# An antibody Fv against a Myxococcia universal stress protein

The target is a universal stress protein from Myxococcia, possibly a single domain of it. The site spans helical surfaces, neighboring strands and a loop carrying several aspartates. All structures and binding effects here are computed predictions, not measurements.

Target sequence: MLRLLVALDFSDCSPLTLHTALEVAARAAPAELHLMTVIAPDPDDLASMSSSEHACDELRRLVEAERGHHGHSTDVRLQFSAHPGSSPAEIIVAHARAIRADAVVVGTHGRRGLDRLLLGSVAEAVVRHAPCSVLTVKPPLRHVHVD

Starting Fv: VH: EVQLQESGPSLVKPSQTLSLTCSVTGDSKSNKGWSWIRKFPGNKLEYMGYIHKSGSTSYHPSLKSRISITRDTSKNQHYLQLSSVTTEDTATYYCANGKFNYWGEGTLVTVSA VL: DIVLTQSPATLSVTPGDSVSLSCRASQSILNNLHWYQQKSHESPRLLIKYAKKLESGIPSRFSGSGSGTDFTLSINSVETEDFGMYFCQQALFSPTTFGGGTKLEIK

Structure prediction before any mutation:
């Protein structure tokens, strides 16, 4: 069974990143799609555990929105996790290793929304250090006056 | 100190809605919400859902179609509703804070005809 | 959902014995494993957070170890107040799940 890990930060790129991961998983079914997000670190506070459930519910809502626009479920099993920490790339790589992911799906830009041709620092580090193949999801370039 | 107390009926008939209240005293500023957990006969614990202080909810996927958690901030209470109950919903129901370090005493609810 | 398997189901000991309780996860949960005690007619009490961190007010005879899929709760020199149920919980994956429990009883 194919295992994909998609990391989401709820930025403008997250819907496209998730859509791509769902499409790949659906075409490779039966598959597992692991959805993860990194949340504010609180290692001594189980309130971050409740915050993890809240963050995972937001991930579920994002999936519901994507599936409602793009059609029906396939034989794809979903798992949701939220990880306290301050180093997203390290956490993504560690989780990919822990679940023995076959591939990681990340957006090229995070919350900072830098130059659209640059690879964001989290995505760059994941590409360099992941224990498996990485699919980077890139927003399309748009020229307003040409359209 | 934080204290939680569950209240509600101890007997509910199948197909009815189970309704419980959790009353909270002495809440911590660092606490971000409240959870409901139940313990089945045979000592099986199941997380049911969570309500954040903002009012947002999160539910166990297997219960999502039947569960509702709400709150009344003026009374410092939050409520569990579980619709269409069966005998398999017989359990001791607990409320807990978001850190799971403060739990109510629990209330046994039996679902029987 | 992540399944946590606790063993043994029952452990009969004499006060003063040292014991170990096992919790095995169906997949890696890193260090995101928490331990609870529940005595008869009481609510659960948090003992250990993140596999190894003692909760405030918990006696030092309790300790936790393990990571990944295999975790252990140890009690050094069991006291009469320690008898009851012990549950593990993972909180990495949503929904959070609990083990089936180990009953620690007097021999």
């Amino acid at each position: 069974m194919l295992r994909l890990l998609v990391a989401l930060d709820f930025s403008d790129c997250s819907p496209l990143t998730l859509h791509t991961a769902l499409e790949v998983a659906a075409r490779a079914a039966p598959a597992e799609l692991h959805l993860m997000t990194v949340i504010a670190p609180d290692p001594d506070d189980l309130a971050s555990m409740s915050s993890s459930e809240h963050a995972c519910d937001e991930l579920r809502r994002l999936v519901e929105a994507e599936r409602g626009h793009h059609g029906h479920s396939t034989d794809v099993r979903l798992q949701f996790s939220a990880h306290p920490g301050s180093s997203p790339a390290e956490i993504i790589v560690a989780h990919a290793r822990a679940i023995r992911a076959d591939a990681v799906v990340v957006g090229t830009h995070g919350r900072r929304g830098l130059d659209r041709l640059l690879l964001g620092s989290v995505a760059e580090a994941v590409v360099r250090h992941a224990p498996c193949s990485v699919l980077t999801v890139k927003p399309p370039l748009r020229h307003v006056h040409v359209d | 100190e934080v204290q939680l107390q569950e209240s509600g009926p101890s007997l509910v008939k199948p197909s009815q809605t189970l309704s419980l209240t959790c009353s909270v005293t002495g809440d911590s500023k660092s606490n971000k919400g409240w959870s409901w957990i139940r313990k089945f006969p045979g000592n099986k614990l199941e997380y049911m859902g969570y309500i954040h202080k903002s009012g947002s909810t999160s539910y166990h996927p297997s219960l999502k179609s039947r569960i509702s958690i709400t709150r009344d901030t003026s009374k410092n209470q939050h409520y569990l509703q579980l619709s269409s109950v069966t005998t398999e919903d017989t359990a001791t129901y607990y409320c807990a804070n978001g850190k799971f370090n403060y739990w109510g005493e629990g209330t046994l609810v039996t679902v029987s005809a | 959902d992540i399944v946590l398997t606790q063993s043994p189901a029952t452990l009969s000991v004499t006060p003063g014995d040292s014991v170990s309780l096992s919790c095995r996860a169906s997949q890696s949960i890193l260090n995101n494993l928490h331990w609870y005690q529940q005595k008869s007619h009481e609510s659960p009490r948090l003992l250990i957070k993140y596999a190894k961190k003692l909760e405030s007010g918990i006696p030092s005879r309790f300790s936790g170890s393990g990571s990944g899929t295999d975790f252990t709760l140890s009690i050094n020199s069991v006291e009469t107040e320690d008898f009851g149920m012990y549950f593990c919980q993972q909180a990495l994956f949503s929904p959070t799940t609990f083990g089936g429990g180990t009953k620690l009883e007097i021999k």

Numbering runs sequentially along each chain. Binder residues are marked heavy or light, and unmarked residues belong to the target. Each variant is built on and compared with the working design, the best so far.

## The light-chain loops and heavy CDR-H1 and CDR-H2

The first variant combines heavy Y59A with light L30Y/S94K. Heavy Y59 grazes D57 and light L30 grazes A98, while light S94 hydrogen-bonds to E53, R60 and the F80 backbone and rests against C56. With these substitutions, the target is predicted to find the Fv a much looser partner. The pose shifts: light Y30 reaches H83, A94 and H95, heavy A59 has no stable contact, and light K94 lies against M49. Losing the serine's network is a plausible cause, though not isolated here.

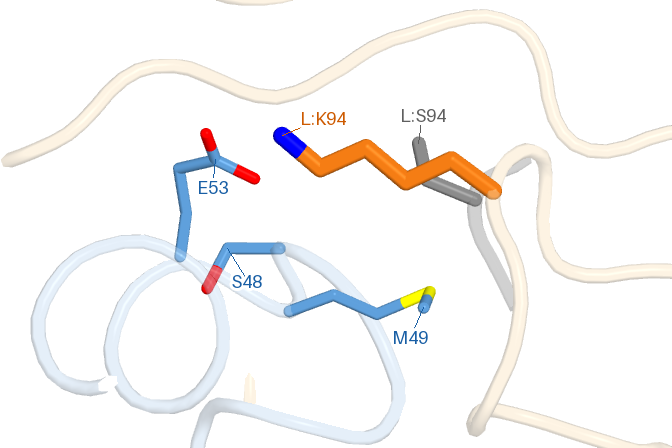
Light S94K near S48, M49 and E53, with the old binder overlaid on the new pose (old side chain gray, new orange, target blue). Dashes in these pictures mark polar contacts in a single prediction; the text goes by what most predictions agree on, which may be fewer bonds.

Next come heavy G33Y/S54D and light L92F. Neither heavy residue has a stable contact, and light L92 lies against H83. The combination is predicted to strengthen binding and becomes the working design. Heavy Y33 hydrogen-bonds to D42 and meets D45 and S50, light F92 spans H83 and H95, and heavy D54 stays out of contact. The aromatic rings probably cover more surface, but their contributions cannot be separated.

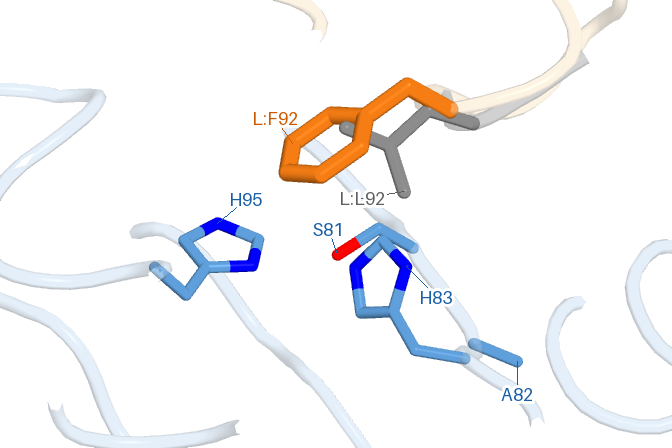
Light L92F with S81, A82, H83 and H95.

Heavy Y50I/S58K is paired with the reversion light F92L. Heavy Y50 contacts S50 and hydrogen-bonds to H54, heavy S58 hydrogen-bonds to D57, and light F92 touches H83 and H95. Modelled binding is far weaker than for the working design. No reliable pose emerges, so contacts cannot show which substitution is responsible.

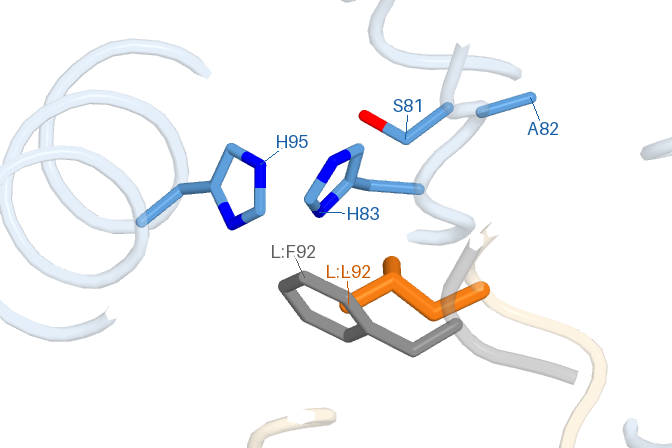
Light F92L with S81, A82, H83 and H95.

## Light CDR-L1 and CDR-L3

Light S28F enlarges a CDR-L1 residue that rests on A98. The target is expected to hold this variant much more loosely. The ring settles on A94 and the pose shifts, taking heavy F100 and light A91 off M49. A bulky group may not fit here without displacing the Fv.

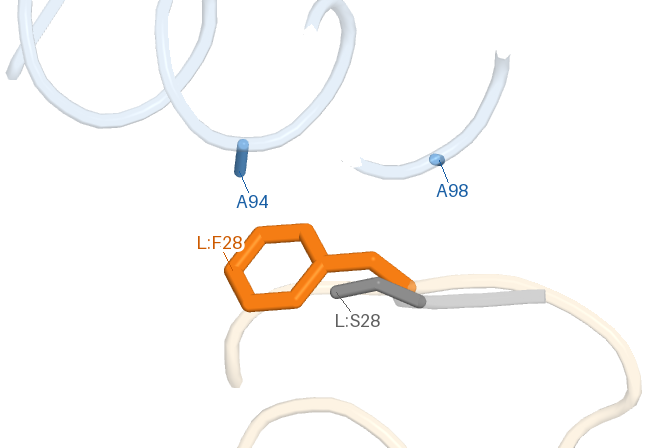
Light S28F near A94 and A98, with the old binder overlaid on the new pose.

Light F93Q replaces a CDR-L3 ring that, in the working design, touches the target's H34. The substitution is predicted to weaken binding. The glutamine lies against H83, and the pose again shifts, with the same losses at M49. The flat, nonpolar ring probably helps seat the loop on the target's strands.

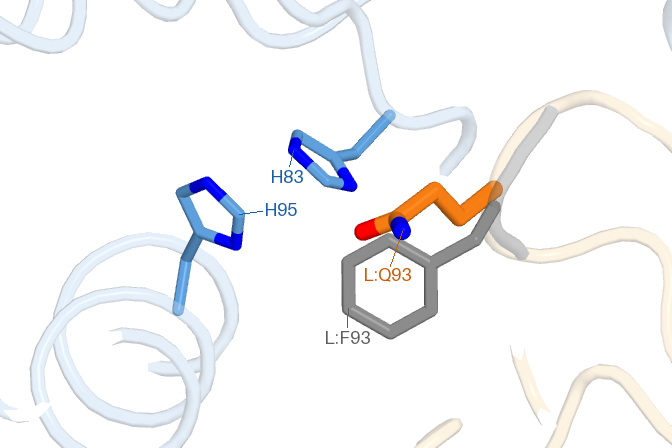
Light F93Q near H83 and H95, with the old binder overlaid on the new pose.

Light P95R alters a proline in only marginal contact with E53 and R60. Its computed binding falls far below that of the working design. The arginine merely brushes M49 in a shifted pose. Proline restricts the backbone, so its likely role is to shape the loop around light S94.

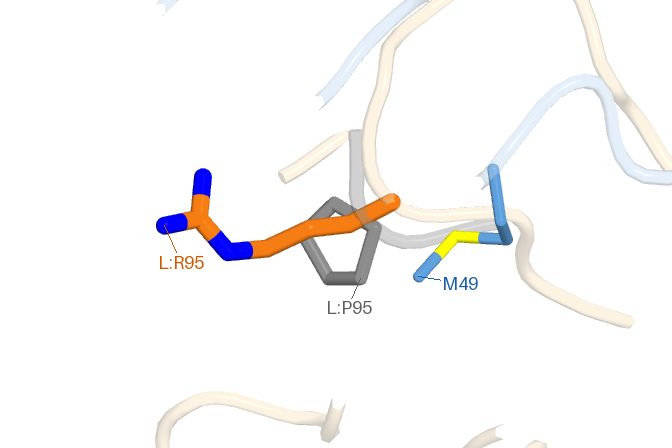
Light P95R near M49, with the old binder overlaid on the new pose.

Light T96D changes a residue that touches M49 and forms a backbone hydrogen bond with E53. The predicted result is a looser partnership. The hydrogen bond survives, but the M49 contact goes and the new carboxylate sits close to E53, where like charges probably repel.

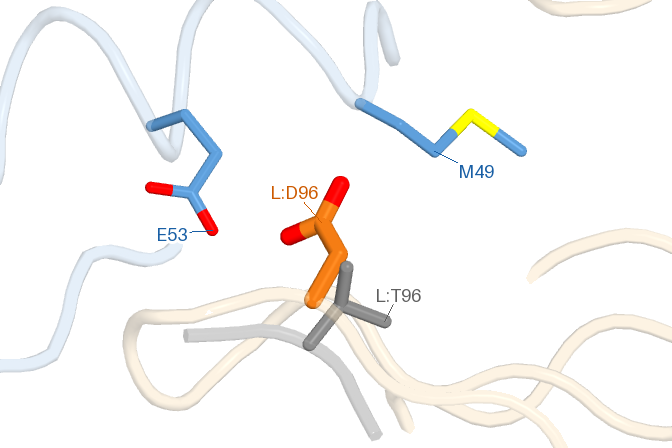
Light T96D with M49 and E53.

## Around the target's M49–R61 helical stretch

Heavy S58G removes a CDR-H2 side chain at a position that hydrogen-bonds to D57. It is predicted to strengthen binding and is carried into the working design. The glycine hardly reaches D57, but heavy K32 gains a salt bridge to D42 and heavy T57 a backbone hydrogen bond to R61. Extra room or flexibility may let the heavy chain settle better, although the contacts do not establish this.

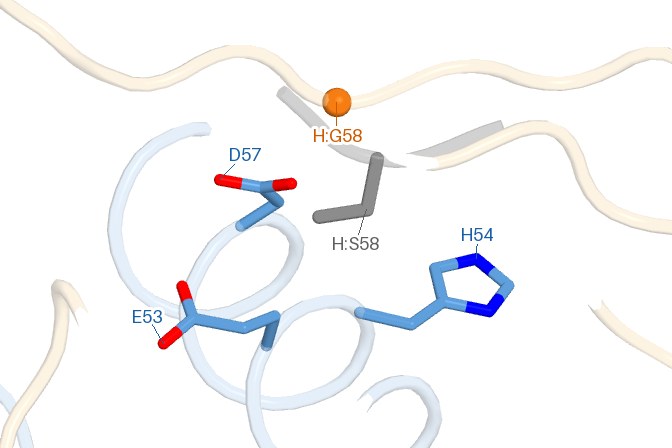
Heavy S58G with E53, H54 and D57.

Light S94F puts a ring in place of the serine linking E53, C56, R60 and F80. Modelled binding is much weaker than for the working design. The Fv adopts another pose, with the ring against M49 and S52. The original niche appears too tight and polar for phenylalanine.

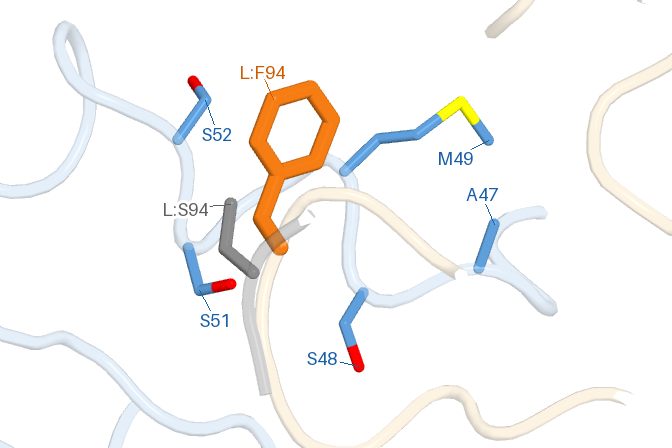
Light S94F near S48, M49 and S52, with the old binder overlaid on the new pose.

Heavy K99L removes the charge from a CDR-H3 residue touching S48. The target is expected to hold this variant about as tightly, and the lysine stays. Leucine keeps the S48 contact, suggesting that the charge matters little. The links from heavy K32 to D42 and heavy T57 to R61 disappear, so these also seem dispensable.

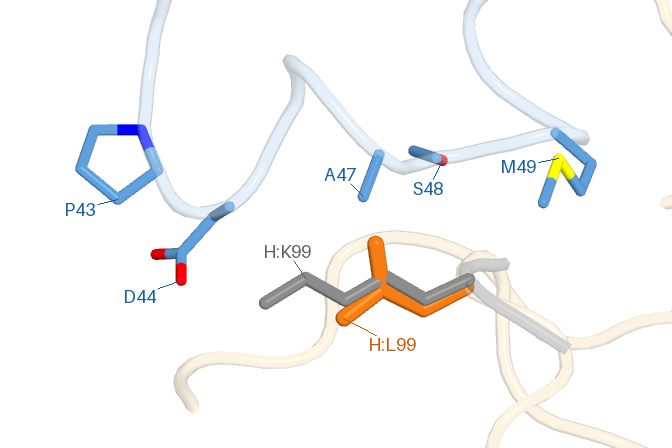
Heavy K99L with D44, A47, S48 and M49.

Heavy F100L is combined with light H34Y/S94G. Heavy F100 and light H34 both lie against M49, while light S94 holds its polar network. Together the substitutions are predicted to weaken binding greatly. Heavy L100 and light Y34 still touch M49, but light G94 retains only the backbone bond to F80, and heavy G98 loses its backbone bond to M49. The missing hydroxyl is a likely contributor, though altered packing around M49 may also count.

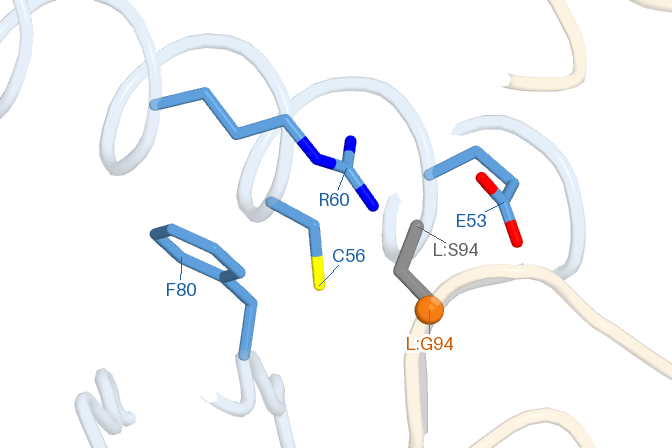
Light S94G with E53, C56, R60 and F80.

## The H83 surface and the CDR3 loops

Light N32R lengthens a residue that sits against H83 and hydrogen-bonds to it. Computed binding is weaker than for the working design. The arginine bonds to S52, H83 and the A82 backbone, but close packing on H83 and the neighboring bond from light N31 are lost. The compact asparagine may simply fit better despite offering fewer polar groups.

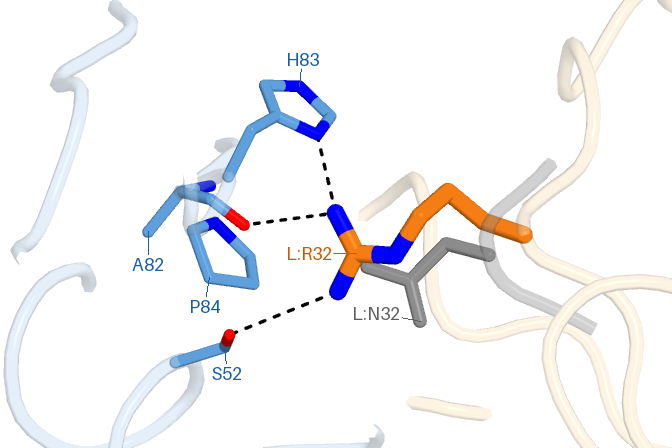
Light N32R with S52, A82, H83 and P84.

Light F92H changes a ring that now covers S81, A82, H83 and H95, at a position whose backbone bonds to A82. The Fv is predicted to become a far looser partner. Histidine touches and hydrogen-bonds to H95 but gives up the rest, and light N31 and N32 lose contacts with H83. This position seems to favor broad nonpolar coverage over an added hydrogen bond.

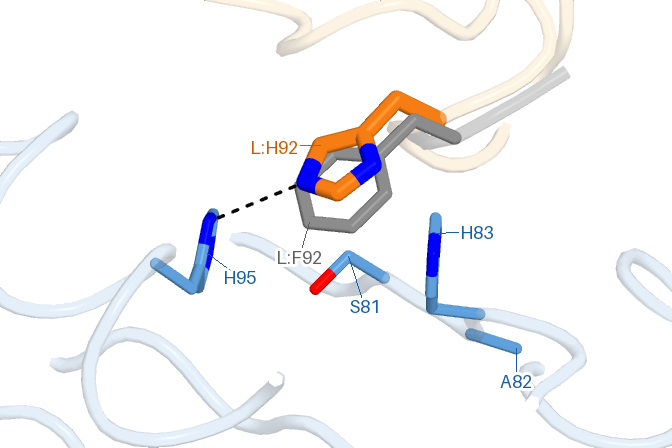
Light F92H with S81, A82, H83 and H95.

Heavy G98S adds a side chain where the CDR-H3 backbone hydrogen-bonds to S48, M49 and S50. It is predicted to weaken binding. The serine only skims S50, and those bonds vanish, along with the one from heavy S35 to S50. Glycine probably permits a close approach that even a small side chain obstructs.

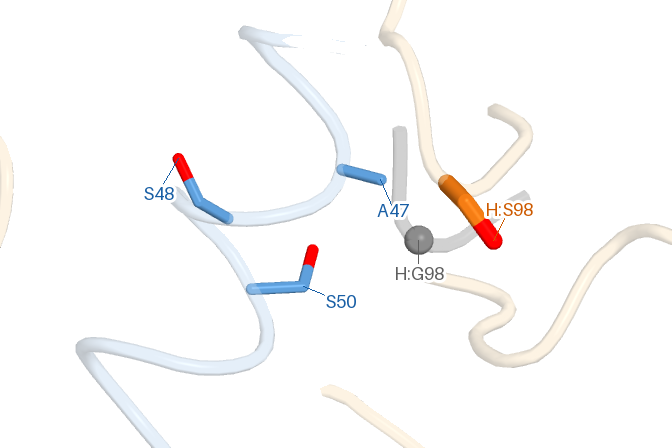
Heavy G98S with A47, S48 and S50.

Light S94T adds a methyl group to the serine engaging E53, C56, R60 and F80. Modelled binding drops far below that of the working design. The pose changes, leaving threonine against M49. Since the hydroxyl remains, the likely problem is that the branched side chain crowds the niche or distorts the loop.

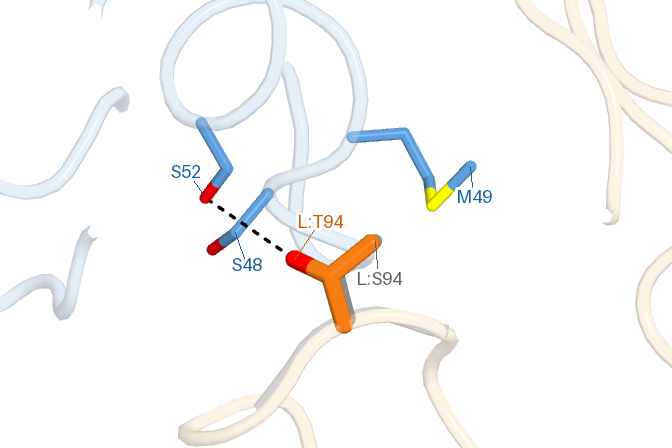
Light S94T near S48, M49 and S52, with the old binder overlaid on the new pose.

Light F93K replaces the ring, now lying on Q79, S81 and H95, with a flexible, charged chain. The target is expected to hold this variant much more loosely. Lysine meets H83 in a different pose. As with glutamine, a polar chain seems unable to supply the ring's packing.

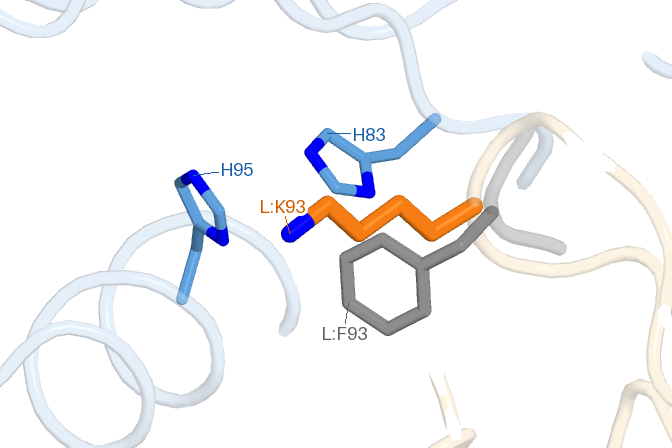
Light F93K near H83 and H95, with the old binder overlaid on the new pose.

## The final design and what the target favors

The best design carries heavy G33Y/S54D/S58G and light L92F. Its predicted binding is far stronger than that of the starting Fv, and its interface is modelled with confidence.

Final Fv: VH: EVQLQESGPSLVKPSQTLSLTCSVTGDSKSNKYWSWIRKFPGNKLEYMGYIHKDGSTGYHPSLKSRISITRDTSKNQHYLQLSSVTTEDTATYYCANGKFNYWGEGTLVTVSA VL: DIVLTQSPATLSVTPGDSVSLSCRASQSILNNLHWYQQKSHESPRLLIKYAKKLESGIPSRFSGSGSGTDFTLSINSVETEDFGMYFCQQAFFSPTTFGGGTKLEIK

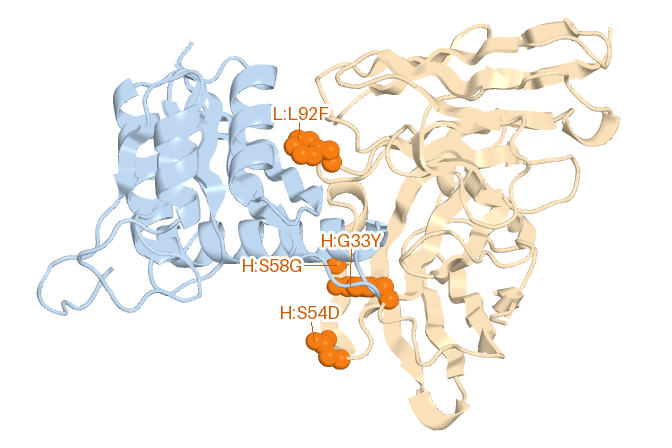
The final complex, with the target pale blue, the binder pale orange and side chains that differ from the start as orange spheres.

The predictions favor an interface built around light CDR-L3. Light 94 calls for serine, small enough to fit by C56 and F80 yet able to bond to E53 and R60. Phenylalanines at light 92 and 93 cover the strand from Q79 to H83 and the adjacent H95. Proline is preferred at light 95, neutral threonine at light 96 and asparagine at light 32.

On the heavy chain, the predictions favor glycine at 58 and at 98, where the backbone meets S48–S50, while 99 accepts lysine or leucine. Heavy Y33 and Y50 engage H54, and heavy F100 joins light H34 and A91 around M49, although none of these is tested alone.

The predictions argue against a bulky ring at light 28, an acid beside E53, polar replacements for the CDR-L3 phenylalanines, and new hydrogen bonds gained at the expense of close packing.